A binder for this site on a Cro/Cl family transcriptional regulator from Photorhabdus faced a mixed chemical problem. It had to cover leucine side chains, accommodate the charged groups beside them, and find partners for the backbone of a glycine-rich stretch. All structures were generated by modelling, and the effects on binding were predicted from those interfaces rather than measured.

Target sequence: MEFIMMINDMHPSLVKDKDMMNDMVLRSCKVISMKVMPDNVMQVMVTVLLLDGGSEEMLLKWNLMDNRGMAIYKILMEALCAKKDVKIGTVGKVGPLDRDYINYVELSM

Starting antibody Fv: VH: QVQLVQSGAEVKKPGASVKVSCETSGYSFTDSLISWVRQAPGHGLEWMGWIEASSGETNYAQKLQGRVTMTTDTSTSTAYMELRSLRSDDTAVYYCARSEFDGSLKPYWGQGTLVTVSS VL: DIQMTQSPSSVSASVGDRVTITCRASQGISKDLAWFQHKPGKAPKLLIYAASTLESGVPSRFSGSGSGTDFTLTISSLQPEDFATYYCQQTYSKQKTFGQGTRLEIK

Structure prediction before any mutation:
């Protein structure tokens, strides 16, 4: 017996995210702040400094109730605390808030 | 150590094009952002745009949109800025700058390229 | 585009003086402001980014402050090598814009 409601709803999203990550361009940045929003479905707002000297508020594609969101959050928090650069991948600015969503992070020593 | 060496001075007629090169040395060219800034005689600094070396993504000053093209050649670690349909008010010193995170946000600058547009 | 207005247009000062230069944005830019020093015949030099963060190798006599629309560059004790033109640049929008510059001259 299949768990159709769980597998079907998540499976197409996972496949699309995988395909987008294969074509993703990574951006170098510094994490300068993080805010967990428990009353907003455990979303995280991340403020980064970009190479052009600007800052940008971004969200996680997956909130902290998803293992992928938690994994990205942990790496970003380590980078913030250690004051290390990260490379991030994003989905592009979408939705009514015109904010980008982080779906990939890479921390190199 | 990162060094940026720009191509030499140029004299152009109105309506022509100019392509300024910015050859960089050092590691991690593809992890960098190349910005272009110019200064006309008697005027302040003007931001022209940037190119992200890894993706080729560009962001041009609105005033120059349609006249400027920025490119990179990762095999030679060289950035290019081409300005078309030149006018006399394009006479300026053109600078390239390479930015990357290396302890801080420290850009490395080229020596500047004088472009003179005269009839 | 976000307009950046610097004050004053020029300053005449002596070595050892405290100098303050201001920069006003036409709209809020958070802390996304950089300060540059530019001397004739040389490339611009980044002094400060994110309004108040001193770039590596910049002397501590330089400081920056501000948020929103009003920003200040301060040189606490002017040195001979500080005579230059100073520019602010907003880095908040994708359309980066410089202020018109402040020329700091020896009295």

Numbering is sequential along each chain, with HC and LC marking the antibody's heavy and light chains. Each mutant was made from, and compared with, the best design up to that point, called the template.

## Mutant 1

Changing HC serine 54 to aspartate, LC alanine 51 to threonine and LC threonine 91 to tyrosine gave a far poorer predicted binder. LC Thr91 had packed against target Gly53 and hydrogen-bonded to its backbone, while the other two residues made little or no contact. The mutant could not be placed reliably, but losing that hydrogen bond may have contributed.

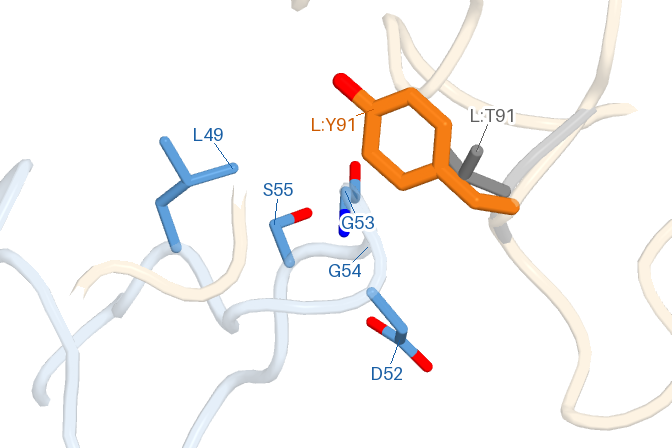
LC threonine 91 to tyrosine is overlaid on the template pose near target Gly53, with the old side chain gray, the new one orange and target residues blue. Only one of the repeated predictions is pictured each time, with dashes for its possible hydrogen bonds; the text follows the consensus of the predictions, so the two can differ.

## Mutant 2

With HC glutamate 52 to glutamine, HC serine 54 to aspartate and HC phenylalanine 101 to leucine, predicted affinity decreased sharply. The first two positions had only grazed the target. HC Phe101, however, had covered a patch formed by target Ser28, Cys29, Lys30, Leu49, Leu50, Leu51 and Asp85. No dependable pose emerged, possibly because leucine, although hydrophobic, lacks the ring's broad face.

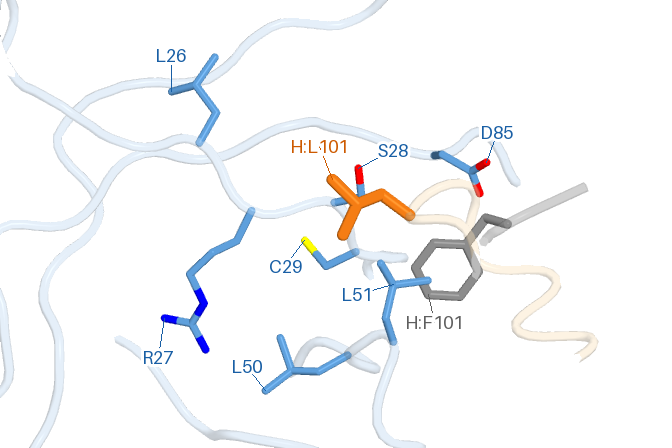
HC phenylalanine 101 to leucine is overlaid on the template pose near target Ser28, Leu50 and Leu51.

## Mutant 3

The combination of HC leucine 33 to isoleucine, HC leucine 105 to phenylalanine and LC tyrosine 49 to glutamine ranked far worse. Both HC leucines had rested on target Leu51, and LC Tyr49 on target Leu49. Reshaping so much hydrophobic packing at once may have spoiled the fit, though the new contacts remained uncertain.

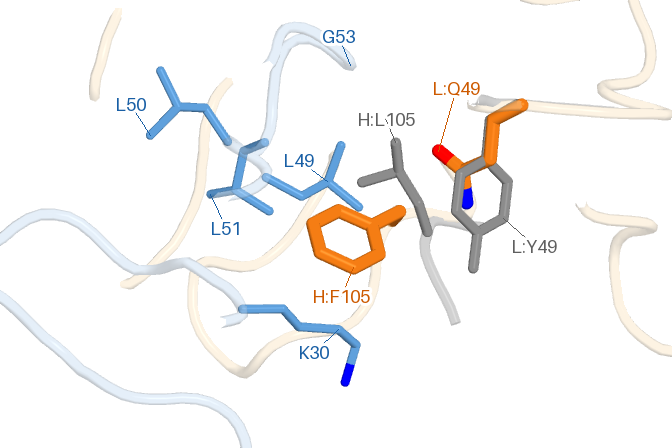
HC leucine 105 to phenylalanine and LC tyrosine 49 to glutamine are overlaid on the template pose beside target Leu49 and Leu51.

## Mutant 4

HC leucine 33 to arginine, LC leucine 33 to valine and LC lysine 96 to arginine were together strongly disfavored by the calculation. HC Leu33 had packed against target Leu51 and Asp52, and LC Lys96 had formed a salt bridge with that aspartate. LC Leu33 had no steady contact. Two bulky cations may have crowded target Asp52, but no convincing pose was available to check this.

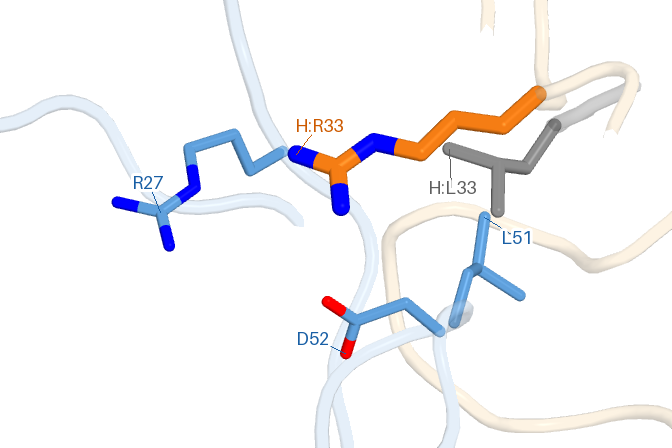
HC leucine 33 to arginine is overlaid on the template pose near target Arg27, Leu51 and Asp52.

## Mutant 5

On its own, LC threonine 91 to tyrosine was predicted to bind worse. The mutant's placement was uncertain. Because glycine lets a partner approach its backbone closely, threonine's short reach probably suited target Gly53, whereas tyrosine holds its hydroxyl beyond a large ring.

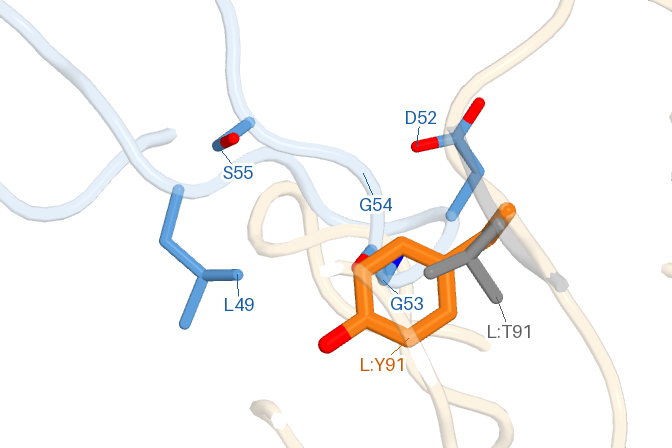
LC threonine 91 to tyrosine is overlaid on the template pose near target Asp52, Gly53 and Gly54.

## Mutant 6

Predicted affinity decreased greatly on changing HC serine 32 to aspartate, HC phenylalanine 101 to histidine and LC aspartate 32 to glycine. No reliable complex was obtained, and each change had a plausible cost. Aspartate brought charge near target Leu51, histidine offered the leucine patch a smaller, more polar ring, and glycine removed a side chain that had hydrogen-bonded to target Ser55.

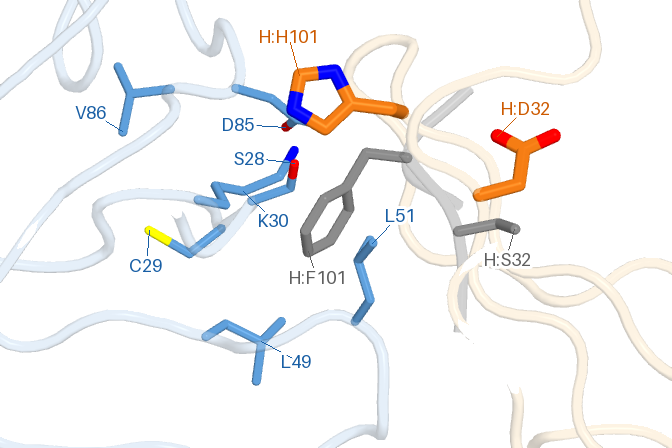
HC phenylalanine 101 to histidine and HC serine 32 to aspartate appear with target Leu49, Leu51 and Asp85.

## Mutant 7

A mutant carrying HC glutamate 100 to aspartate, HC phenylalanine 101 to tryptophan and HC leucine 105 to phenylalanine ranked about the same and was not kept. HC Trp101 covered the same patch as phenylalanine and added hydrogen bonds to target Ser28. HC Phe105 preserved the packing on target Leu51, which HC residue 100 still only brushed. Elsewhere, HC Asp31 lost its salt bridge to target Lys87, so gains and losses may have cancelled.

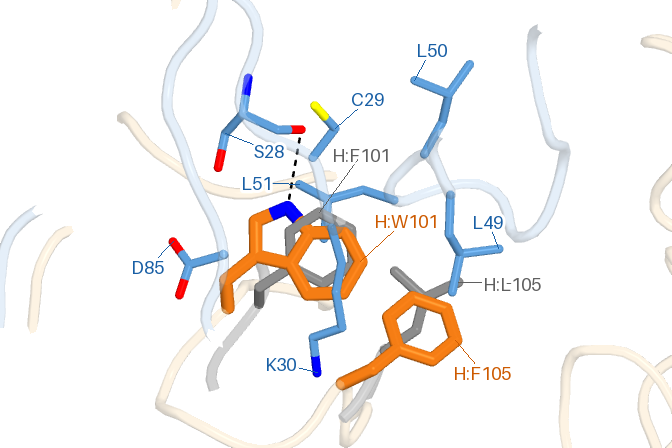
HC phenylalanine 101 to tryptophan and HC leucine 105 to phenylalanine appear with target Ser28, Leu49 and Leu51.

## Mutant 8

The single change of HC serine 32 to glycine ranked worse. Serine had only skimmed target Leu51 and the mutant had no trustworthy pose, so contacts did not explain the result. Glycine may have loosened the loop.

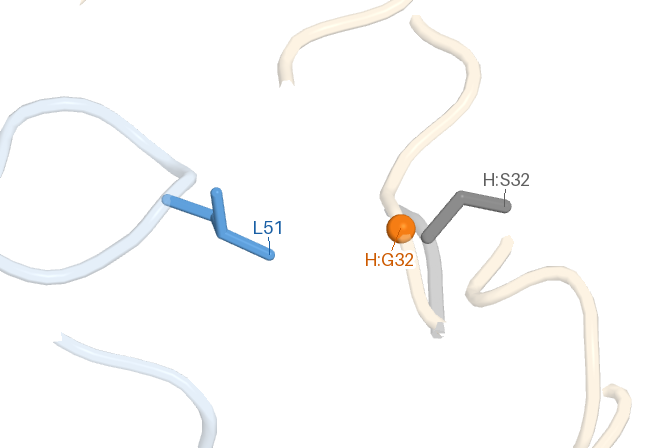
HC serine 32 to glycine is shown beside target Leu51.

## Mutant 9

Changing HC glutamate 52 to serine, HC serine 54 to proline and HC phenylalanine 101 to alanine produced a much poorer predicted binder. Its position on the target was unresolved. Alanine's methyl group probably left the leucine patch uncovered, although proline could also have distorted its own loop.

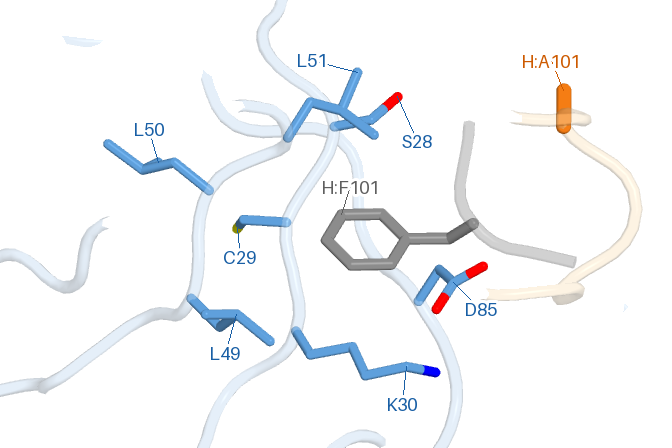
HC phenylalanine 101 to alanine is overlaid on the template pose near target Leu49, Leu50 and Leu51.

## Mutant 10

With LC aspartate 32 to asparagine, LC leucine 33 to valine and LC lysine 96 to arginine, the antibody was predicted to bind far worse. These conservative changes altered the partners of target Ser55 and Asp52, and left no credible pose. Arginine keeps lysine's charge but differs in shape, which may have mattered at the salt bridge, though its effect was not isolated.

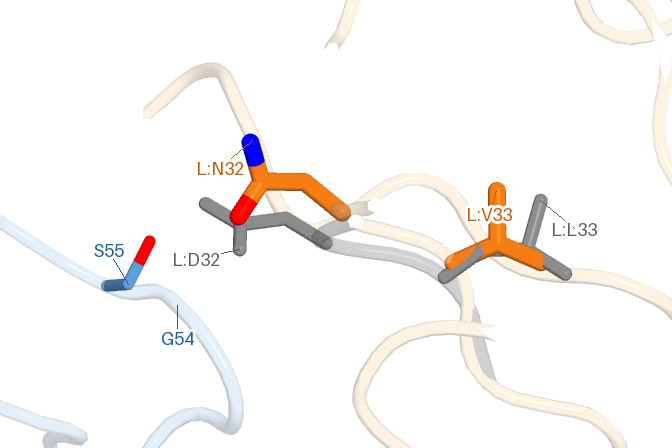
LC aspartate 32 to asparagine and LC leucine 33 to valine are overlaid on the template pose near target Gly54 and Ser55.

## Mutant 11

HC aspartate 31 to tyrosine, HC leucine 33 to isoleucine and HC glutamate 52 to glutamine were jointly disfavored by the calculation. The antibody adopted a different pose. HC residue 31 traded its salt bridge with target Lys87 for contacts with target Asp39 and Asn40, while HC residue 33 left target Leu51 and Asp52 for Pro96 and Leu97. HC Gln52 found no steady partner. The new contacts apparently did not make up for the old.

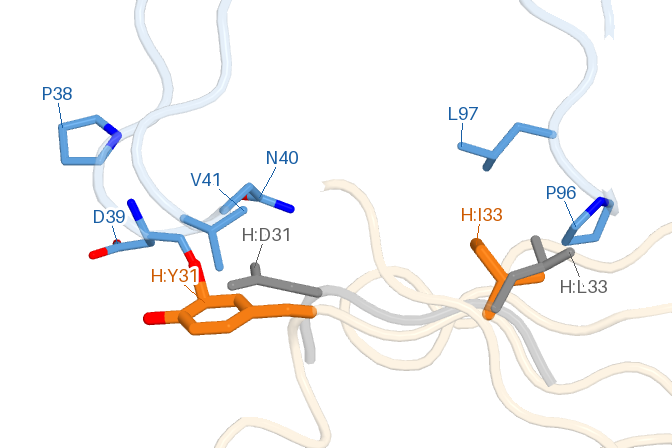
HC aspartate 31 to tyrosine and HC leucine 33 to isoleucine appear near target Asp39, Asn40, Pro96 and Leu97, with the template overlaid on the new pose.

## Mutant 12

HC serine 54 to threonine left predicted affinity essentially unchanged and was not retained. Glancing contacts with target Val25 and Leu26 disappeared, suggesting that they had contributed little.

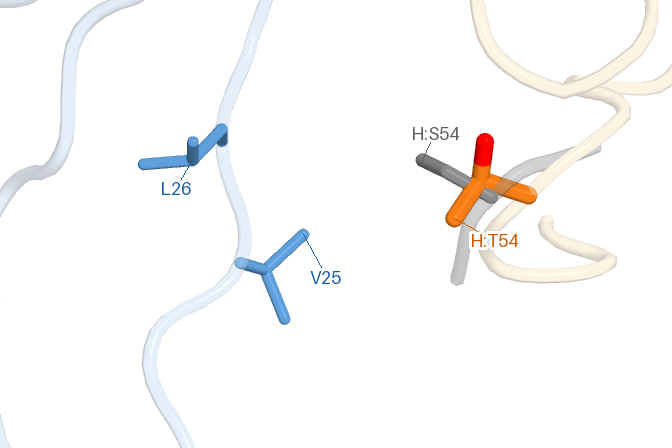
HC serine 54 to threonine is shown with target Val25 and Leu26.

## Mutant 13

LC lysine 96 to tyrosine, made alone, ranked far worse. No firm pose was found. A neutral ring cannot replace the salt bridge to target Asp52, so the lost charge, perhaps with the added bulk, was a likely cause.

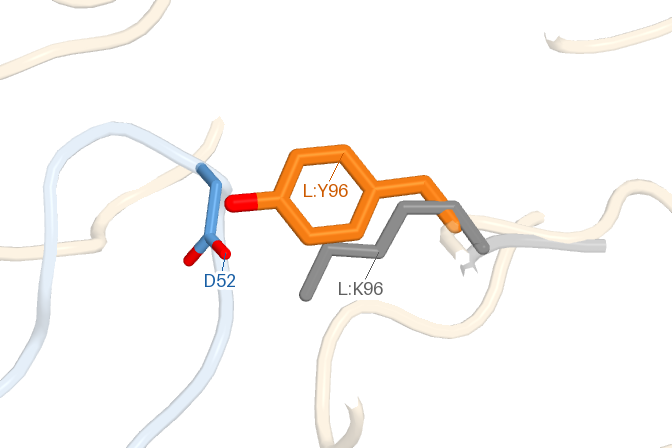
LC lysine 96 to tyrosine is overlaid on the template pose beside target Asp52.

## Mutant 14

After HC phenylalanine 101 to lysine, predicted affinity decreased steeply. Although the new complex could not be defined, this mutant isolated the position. A flexible, charged chain was presumably a poor substitute for a flat ring against the target's leucines, especially near the like charge of target Lys30.

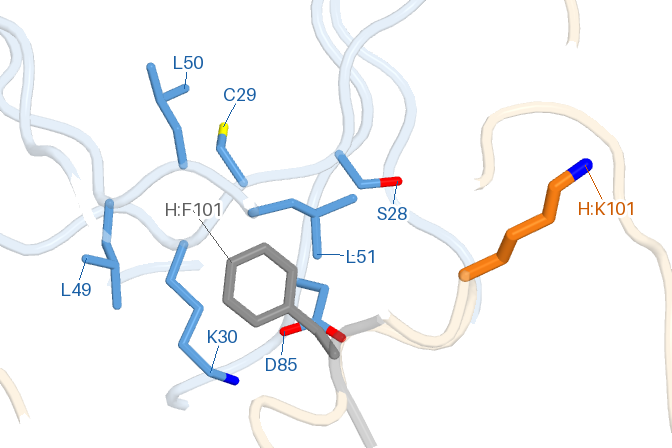
HC phenylalanine 101 to lysine is overlaid on the template pose near target Lys30, Leu51 and Asp85.

## Mutant 15

HC serine 104 to glycine gave a far better predicted binder, which replaced the starting design as the template. Serine had made no steady contact, and glycine only brushed target Lys30, too little to explain the gain. Glycine permits backbone angles that other residues resist, and may have helped the loop bearing HC Phe101 settle against the target.

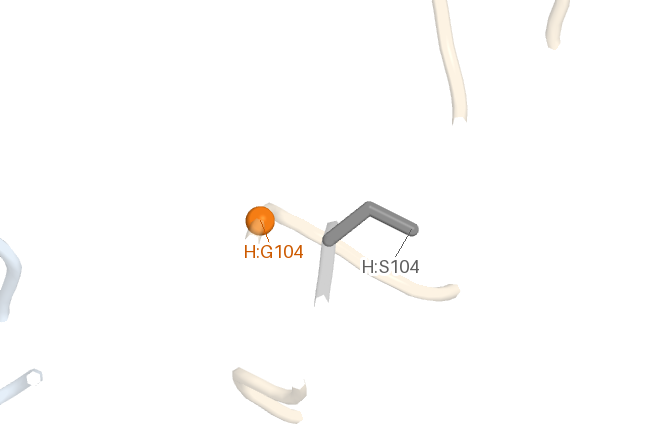
HC serine 104 to glycine is shown with no target residue close enough to draw.

## Mutant 16

HC aspartate 31 to asparagine, HC serine 54 to valine and LC aspartate 32 to asparagine together ranked about level with the new template and were not carried forward. The salt bridge to target Lys87 became a hydrogen bond, and HC residue 54 lost its faint contact with target Leu26. LC Asn32 gave up packing on target Gly54 but kept the hydrogen bonds to target Ser55. Neutral amides thus seemed able to stand in for both aspartates.

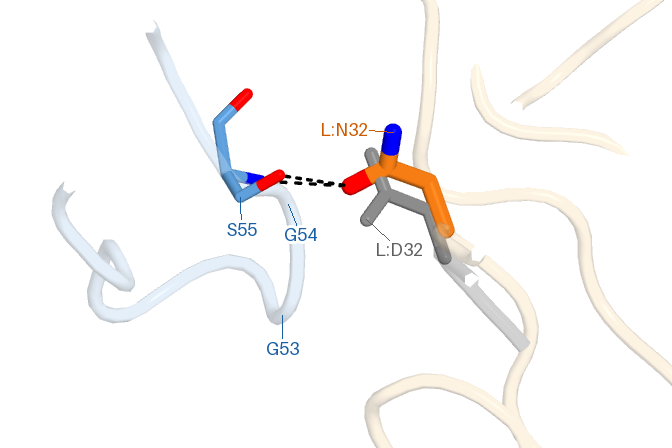
LC aspartate 32 to asparagine appears with target Gly53, Gly54 and Ser55.

## Mutant 17

With LC isoleucine 29 to valine, LC serine 30 to lysine and LC lysine 94 to arginine, predicted affinity increased, and all three changes were kept. None of the old residues had touched the target steadily, nor did LC Val29 or LC Arg94. LC Lys30, however, formed a salt bridge with target Glu57, and HC Trp50 gained a hydrogen bond to target Asp52. The added charge pair was a plausible contributor, but was never tested alone.

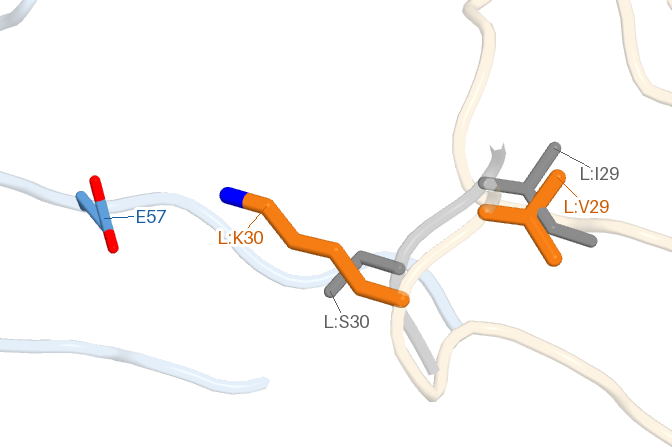
LC serine 30 to lysine and LC isoleucine 29 to valine appear with target Glu57.

## The resulting design

Mutant 17, which also carried HC Gly104, was the best overall. It ranked far better than the start, and its interface was predicted with moderate confidence.

Final sequence: VH: QVQLVQSGAEVKKPGASVKVSCETSGYSFTDSLISWVRQAPGHGLEWMGWIEASSGETNYAQKLQGRVTMTTDTSTSTAYMELRSLRSDDTAVYYCARSEFDGGLKPYWGQGTLVTVSS VL: DIQMTQSPSSVSASVGDRVTITCRASQGVKKDLAWFQHKPGKAPKLLIYAASTLESGVPSRFSGSGSGTDFTLTISSLQPEDFATYYCQQTYSRQKTFGQGTRLEIK

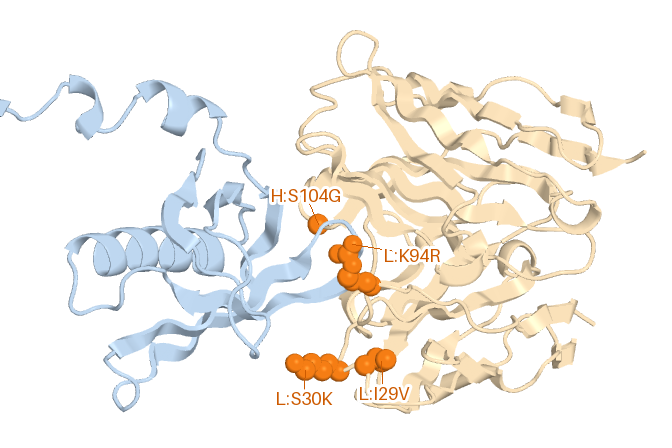
The whole final complex is shown with the target pale blue, the binder pale orange and the side chains that differ from the start as orange spheres.

The predictions favored a large aromatic residue at HC 101, either phenylalanine or, in one combination, tryptophan. Around it, hydrophobic side chains at HC 33, HC 105 and LC 49 covered target Leu49 and Leu51. The preferred polar partners were LC Lys96 and HC Trp50 for target Asp52, the compact LC Thr91 for target Gly53, and aspartate or asparagine at LC 32 and HC 31 for target Ser55 and Lys87, respectively. Glycine was favored at HC 104, as was a set of changes placing LC Lys30 opposite target Glu57.

The calculation argued most directly against lysine at HC 101, tyrosine at LC 91 or LC 96, and glycine at HC 32. Smaller residues at HC 101 and arginine at LC 96 also looked best avoided, although they were tested only alongside other changes.